Side-chain changes in a minibinder directed at bacterial tRNA-specific adenosine deaminase

The site on this enzyme posed a problem of mixed chemistry. An exposed strand offered backbone hydrogen bonds, but around it nonpolar side chains lay close to both acidic and basic ones. A binder had to cover the greasy parts while accommodating the charges beside them.

Target sequence: MENNFKIHHQWMKKALSLAQKAENLEDVPVGAVIVDNYGNLIAQGHNCKKRNNDPTGHAEIVAIRQASQKLQSCYLEKCVLYVTLEPCIMCTGAIIHSRIGLLVYGIDDPKTGAIRTVLNLPDSNASNHRLPVISGILKQDCQQHLQEWFKKIRDKKIIYIK

Starting sequence of the 77-residue binder: MKKIKRLKDGSTVEVRVNEKGRLYVRFEFPDGGYYQVSVPADPEEIELPVPEEMEGKVIVIDLEVPDGRKVRLILKQ

In silico complex, binder last:
Amino acid sequence: MENNFKIHHQWMKKALSLAQKAENLEDVPVGAVIVDNYGNLIAQGHNCKKRNNDPTGHAEIVAIRQASQKLQSCYLEKCVLYVTLEPCIMCTGAIIHSRIGLLVYGIDDPKTGAIRTVLNLPDSNASNHRLPVISGILKQDCQQHLQEWFKKIRDKKIIYIK
Amino acid sequence: MKKIKRLKDGSTVEVRVNEKGRLYVRFEFPDGGYYQVSVPADPEEIELPVPEEMEGKVIVIDLEVPDGRKVRLILKQ
Repeated sequence: MENNFKIHHQWMKKALSLAQKAENLEDVPVGAVIVDNYGNLIAQGHNCKKRNNDPTGHAEIVAIRQASQKLQSCYLEKCVLYVTLEPCIMCTGAIIHSRIGLLVYGIDDPKTGAIRTVLNLPDSNASNHRLPVISGILKQDCQQHLQEWFKKIRDKKIIYIK
Repeated sequence: MKKIKRLKDGSTVEVRVNEKGRLYVRFEFPDGGYYQVSVPADPEEIELPVPEEMEGKVIVIDLEVPDGRKVRLILKQ
């Protein structure tokens, strides 16, 4: 599959669509897809932490588990992971362990971003995988969607339980 | 190490390497949009694609990583 920015925008649109379709008022709306090197959609996921009472229920974890089962492999070296929001510590660890070939994400996470914003886990001595990363893909759309979601939470005065 | 190239339309390409030998290439555009690519600078020659906004341009940057190796970065379609 050709690795260019146009293809990355197309798959990020799919990840964002998943976040939009699965949106609720309890889960931060994050979507993820995994694509193989032939351009096939292998897996998809969205944040489901609160709705499933699963503290590991992030979009990336859901997608990685699906892809590993479909491919019958612990290693996803020939796969690209697209996610709308910068991965946290948990998800970055899973991405590294699964040896994802390329991570593409939309917006930085100023609170928990572990690729580069708060921490740089890919470069840590604990990392055994030289993770390539592209950020900023579909940034404006991803940012607008998340901002609109936070406005809904604020307008309803819902107590947000992590 | 950091090198910056400014294009006529106001876009910039910033290239840097961190202490762990990771190459960062940041493309910034006049409308405030950006892309950032980061990869290990392990090969002597690295080719990375350019955004559609920069099509037809070939940018060659020679740089040195912290371990003293020389690396050539080629940004092209």

All structures and binding outcomes were computed, and none was measured. In the starting model, the binder's fourth strand paired with the target backbone at Val133 and Ser135. Its neighbouring strands reached the target's Asp123, while its fifth strand and the following loop met the helix bearing the target's Phe5 and Lys6. Each step changed the running best, initially this design, and was compared with it.

With Y34F, P40V and E52V in step 1, the binder was predicted to bind far less tightly. Its Tyr34 had hydrogen-bonded to target Asp108, Pro40 had rested against target Arg130, and Glu52 had formed a salt bridge with target Lys6. Phenylalanine and valine cannot supply those polar interactions, but the variant had no reliable pose in which to trace the damage. It was discarded.

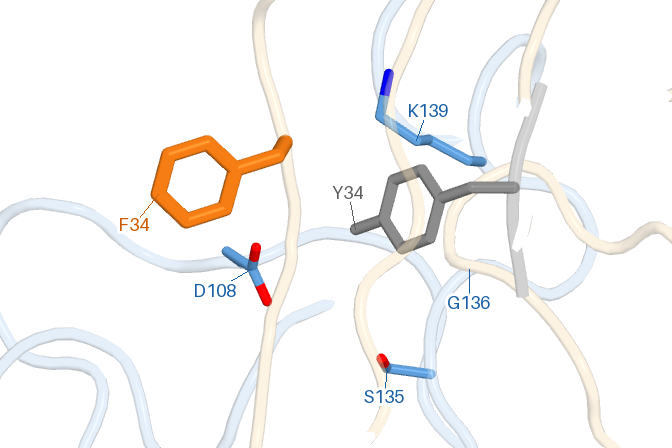
Y34F, laid onto the earlier design's pose near target Asp108 and Lys139, with the old side chain gray, the new one orange and target residues blue. These views use one predicted model apiece and draw its polar contacts as dashes; only those that persist from model to model count as bonds in the text.

Step 2 brought G33D and Y35E, a probable improvement in modelled binding. On the binder's fourth strand, Asp33 formed a salt bridge with target Lys139 where glycine had made no steady contact. Glu35 covered less of the target than tyrosine had, but still touched its Phe5 and Ile137 and hydrogen-bonded to its His9. The new charge pair offered a plausible explanation, though neither change was tested alone. Both entered the running best.

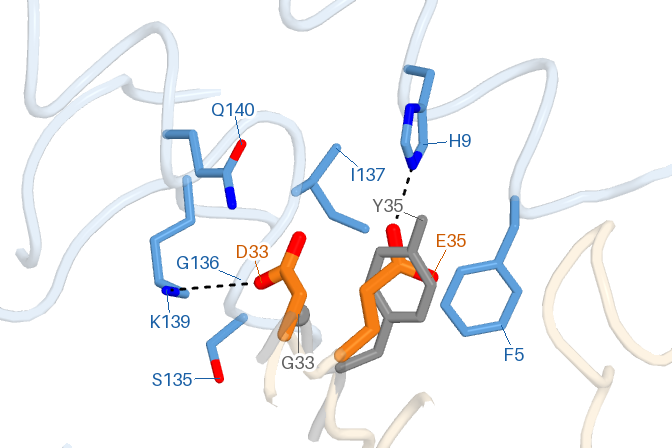
G33D and Y35E with target Phe5, His9, Ile137 and Lys139.

Incorporating F27S, Y34Q and P49E in step 3 was predicted to reduce affinity sharply. The binder's Phe27 and Pro49 had both lain against target Phe5, and its Tyr34 had hydrogen-bonded to target Asp108 and Arg116. No dependable pose emerged. Polar replacements around an aromatic ring were probably a poor match, although loss of the tyrosine could also have mattered. The changes were dropped.

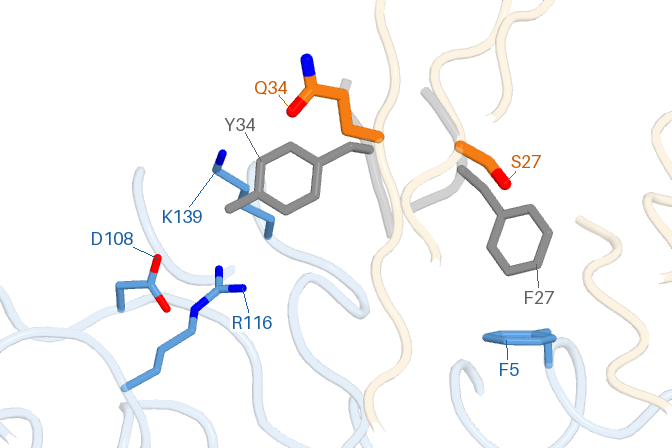
Y34Q and F27S with target Phe5, Asp108, Arg116 and Lys139.

Once E35V and E55K were introduced in step 4, the binder was expected to bind about as before. Its Val35 kept the packing against target Phe5 and Ile137 but lost the hydrogen bond to target His9, suggesting that this bond was dispensable. Binder loop position 55 made no steady contact with either charge. The running best was retained.

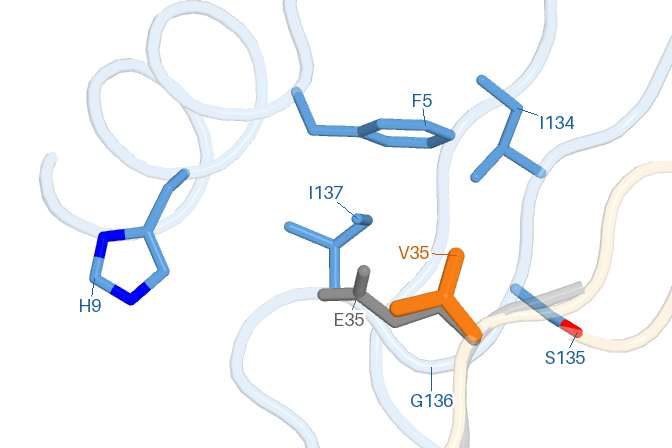
E35V with target Phe5, His9 and Ile137.

In step 5, E35Y, D42E and P49I greatly lowered predicted binding. The original binder residues had contacted target Phe5, His9 and Ile137 from position 35, Arg130 from position 42, and Phe5 from position 49. The variant could not be placed with confidence and was set aside. Since Tyr35 had been accommodated at the start and Glu42 conserved a charge, suspicion fell on the loss of Pro49, without proof.

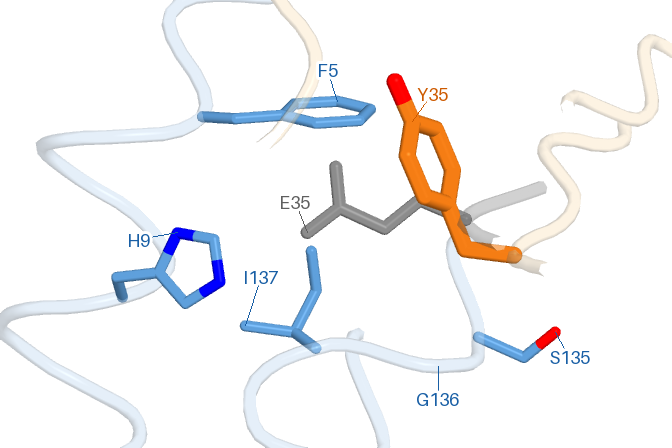
E35Y with target Phe5, His9, Gly136 and Ile137.

Q36Y and E55Q, in step 6, seemed to diminish computed affinity severely. The binder's Tyr36 preserved the backbone hydrogen bond to target Ser135 and leaned on target Arg116, but its neighbour Tyr34 lost its hydrogen bonds to target Asp108 and Arg116. Binder position 55 remained out of contact. The added ring may have crowded this polar cluster, and neither change was kept.

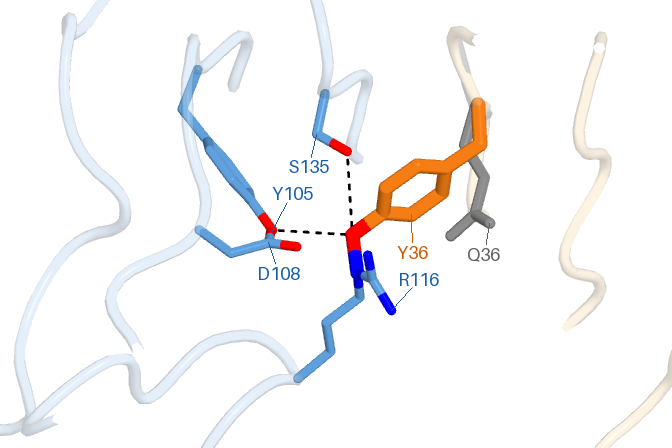
Q36Y with target Tyr105, Asp108, Arg116 and Ser135.

With V37I and V60E in step 7, the binder appeared to bind more tightly in the model. Its Ile37, in the paired strand, touched target Phe5 and Ile134 just as valine had, while position 60 on its sixth strand made no steady contact before or after. The extra methylene may have filled the nonpolar patch better, but the contacts alone did not explain the gain. This variant became the running best.

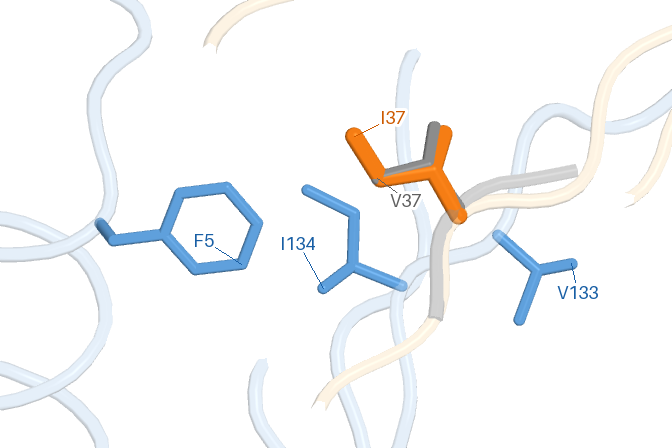
V37I with target Phe5, Val133 and Ile134.

Step 8 introduced I37L and V50Q, a probable large impairment of predicted binding. The binder's Leu37 held target Ile134 but no longer reached Phe5, and its Gln50 lost valine's marginal contact with that ring. Binder Pro49 also left target Phe5, and interactions with target Asp123 and Arg130 were lost, despite new packing from binder positions 34 and 35. A beta-branched residue, which suits a strand, may have fitted position 37 better. Both changes were rejected.

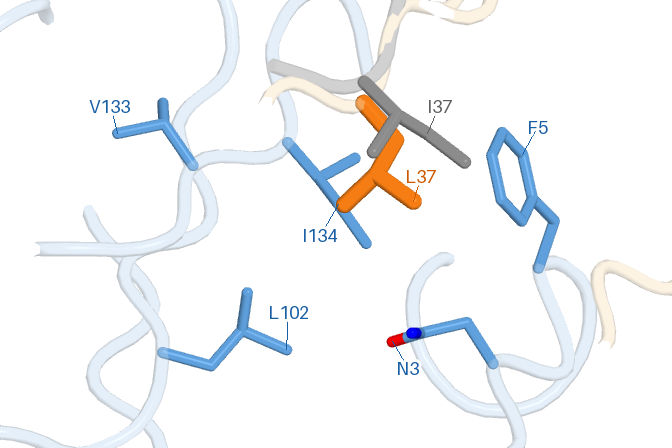
I37L with target Phe5, Leu102 and Ile134.

Incorporating N18R, R22L and P40N in step 9 was expected to reduce affinity greatly. The binder's Asn18 and Arg22, on adjacent strands, had held target Asp123 by a hydrogen bond and a salt bridge. In a different pose, its Arg18 made no steady contact, Leu22 lay against target Arg116, and Asn40 exchanged proline's contact with target Arg130 for hydrogen bonds to the target backbone at Leu131 and Val133. Losing the grip on the aspartate may have let the binder shift. The variant was abandoned.

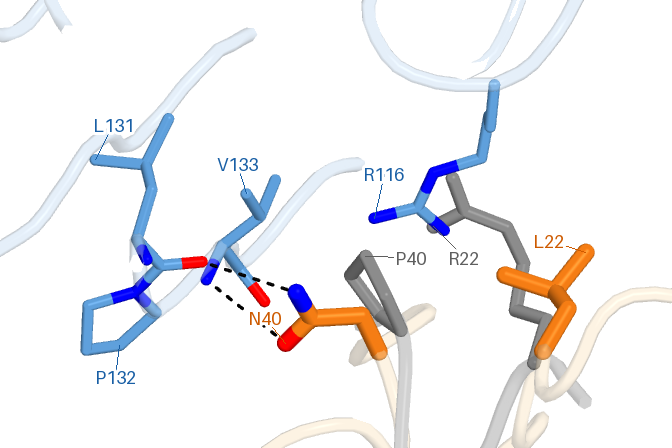
R22L and P40N with target Arg116, Leu131 and Val133, the old binder laid onto the new pose.

Once N18Q and E52Y were made in step 10, the binder was predicted to bind more loosely. Its Gln18 lost asparagine's hydrogen bond to target Asp123, perhaps because the longer chain misplaced the amide. Its Tyr52 still lay against target Lys6, but without a complementary charge. Either could have contributed, and neither was carried forward.

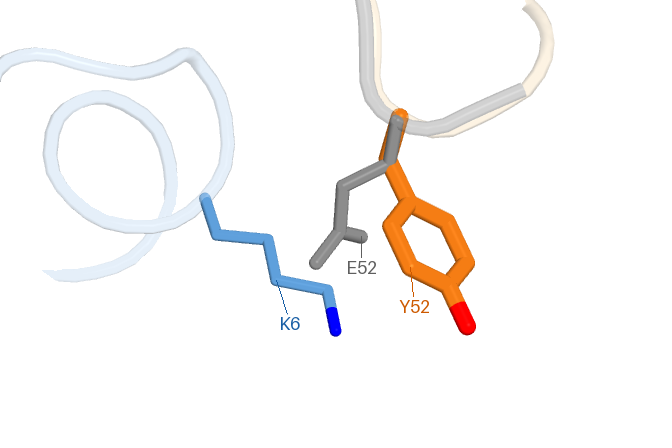
E52Y with target Lys6.

In step 11, Q36E, V50M and E55P raised predicted binding. The binder's Glu36 retained the backbone bond to target Ser135 and added a salt bridge to target Arg116. Its Met50, like valine, only grazed target Phe5, and Pro55 made no steady contact. An acid of glutamine's size facing an arginine was the clearest explanation, although loop stiffening by proline might also have helped. All three joined the running best.

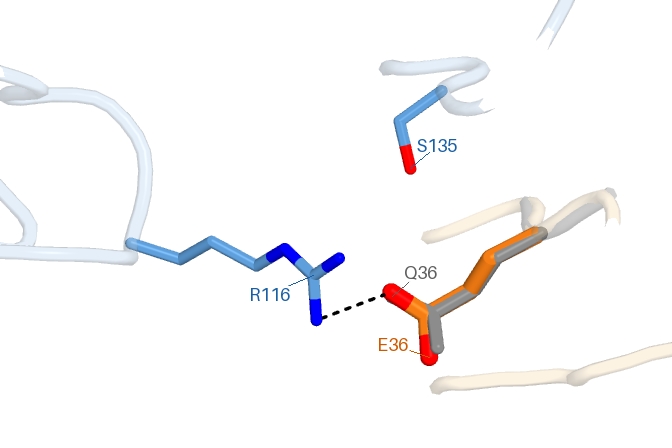
Q36E with target Arg116 and Ser135.

D42E, E52F and Q77N, in step 12, seemed to leave computed affinity intact. The binder's Glu42 preserved the salt bridge to target Arg130. Its Phe52 lost contact with target Lys6, but the adjacent Glu53 took over that salt bridge, which may have compensated. Its terminal Asn77 merely brushed target Glu2. The running best stood.

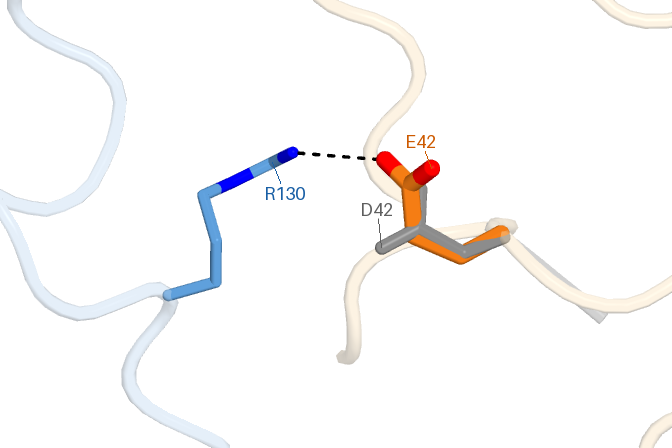
D42E with target Arg130.

With Y24G, E35F and M50R in step 13, the binder was modelled as binding far less tightly. Its Gly24 and Arg50 lost the light target contacts of their predecessors. Its Phe35 touched target Phe5 and Gly136 but gave up Ile137 and His9. Binder Phe27 also left target Phe5, and binder Tyr34 lost its bond to target Arg116. Glycine may additionally have weakened the binder's sheet, but the causes were inseparable. The changes were discarded.

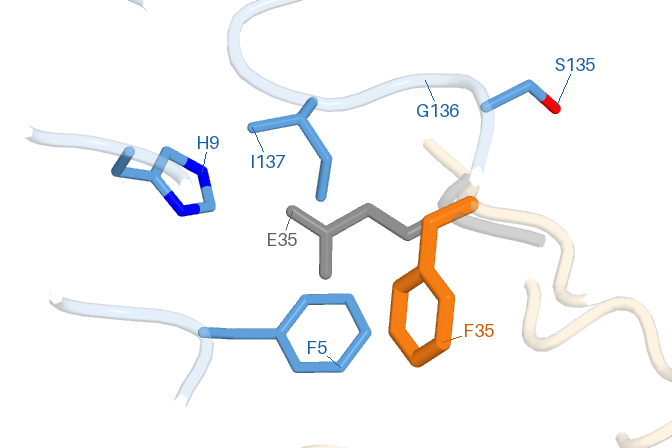
E35F with target Phe5, His9, Gly136 and Ile137.

Step 14 made E36A and V39E, a probable large impairment of modelled affinity. The binder's Ala36 kept the backbone bond to target Ser135, but both it and Tyr34 lost their links to target Arg116. Its Glu39 still lay against target Pro132, placing a charge where valine had offered a nonpolar surface. Both changes plausibly carried a cost, and both were dropped.

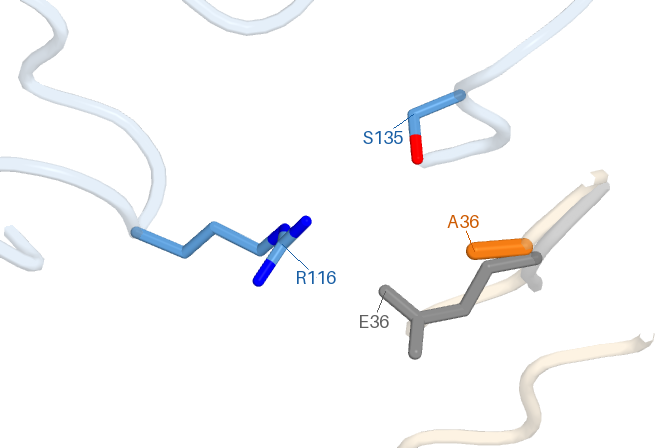
E36A with target Arg116 and Ser135.

Incorporating E35Y and M50V, two reversions, in step 15 was predicted to reduce affinity. The binder's Tyr35 regained its broad contact with target Phe5, His9, Gly136 and Ile137, while Val50 grazed Phe5 as methionine had. Binder Phe27, however, lost target Phe5, as it had alongside Phe35. An aromatic residue at 35 may have disturbed neighbouring packing, though the loss of methionine could not be excluded. The running best was unchanged.

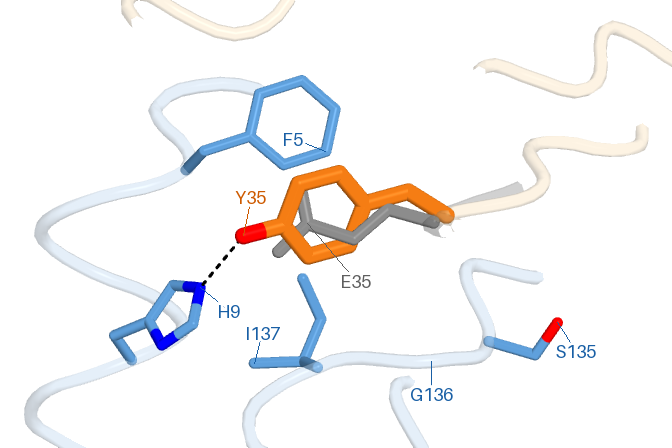
E35Y with target Phe5, His9, Gly136 and Ile137.

Once P55E and R72E were introduced in step 16, the binder was expected to bind more loosely. Neither the loop position nor position 72 on the binder's seventh strand made steady target contact before or after, so the contacts offered no explanation. Loop flexibility or added negative charge might have been responsible. Neither change was kept.

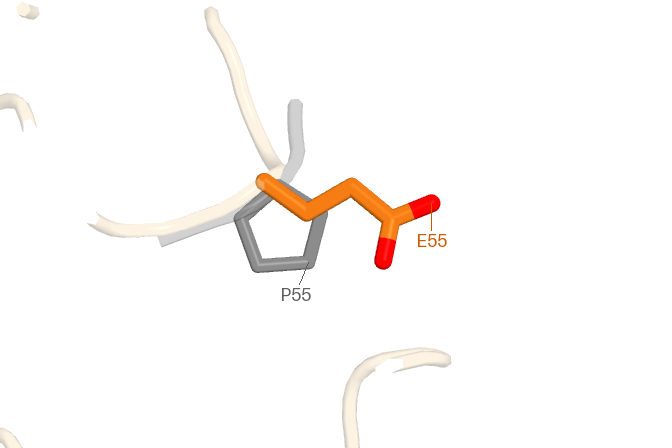
P55E, with no target residue close enough to be drawn.

In step 17, R22S, Y24L and E36K lowered predicted binding. The binder's Ser22 hydrogen-bonded to target Asp123 but lost arginine's salt bridge and its bond to the target's Leu131 backbone. Its Leu24 lost tyrosine's faint contacts. Its Lys36 formed a salt bridge with target Asp108 but placed a like charge beside target Arg116, to which binder Tyr34 no longer bonded. The new pair apparently did not offset these losses, and the variant was rejected.

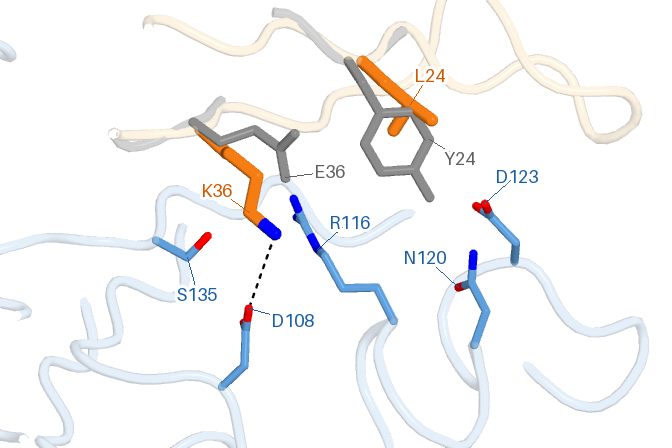
E36K and Y24L with target Asp108, Arg116 and Asp123.

The best design overall was that of step 11, carrying G33D, Y35E, Q36E, V37I, V50M, E55P and V60E. It was predicted to bind far better than the start, with a confidently modelled interface.

Final binder sequence: MKKIKRLKDGSTVEVRVNEKGRLYVRFEFPDGDYEEISVPADPEEIELPMPEEMPGKVIEIDLEVPDGRKVRLILKQ

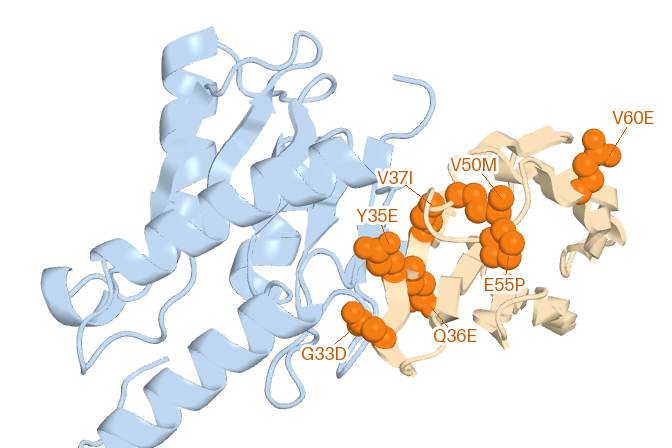
The final complex, with the target pale blue, the binder pale orange and side chains differing from the start as orange spheres.

Because changes came in groups, the preferences at individual positions remained inferences. The predictions favored a binder strand paired with target Val133 and Ser135, with nonpolar cover beside it: beta-branched Ile37 against target Phe5 and Ile134, Val39 against target Pro132, and Phe27, Pro49 and Pro51 around target Phe5. Binder position 35 accepted glutamate or valine, whereas variants restoring an aromatic ring there fared worse.

Around this core, the predictions favored complementary polar groups. Binder acids at 33, 36, 42 and 52 or 53 faced target Lys139, Arg116, Arg130 and Lys6, respectively. Binder Tyr34 linked target Asp108 and Arg116, and binder Asn18 and Arg22 held target Asp123. They argued against bulk or positive charge at binder position 36, charge at 39, polar replacements around target Phe5, and removal of Tyr34, Pro49 or the partners of target Asp123.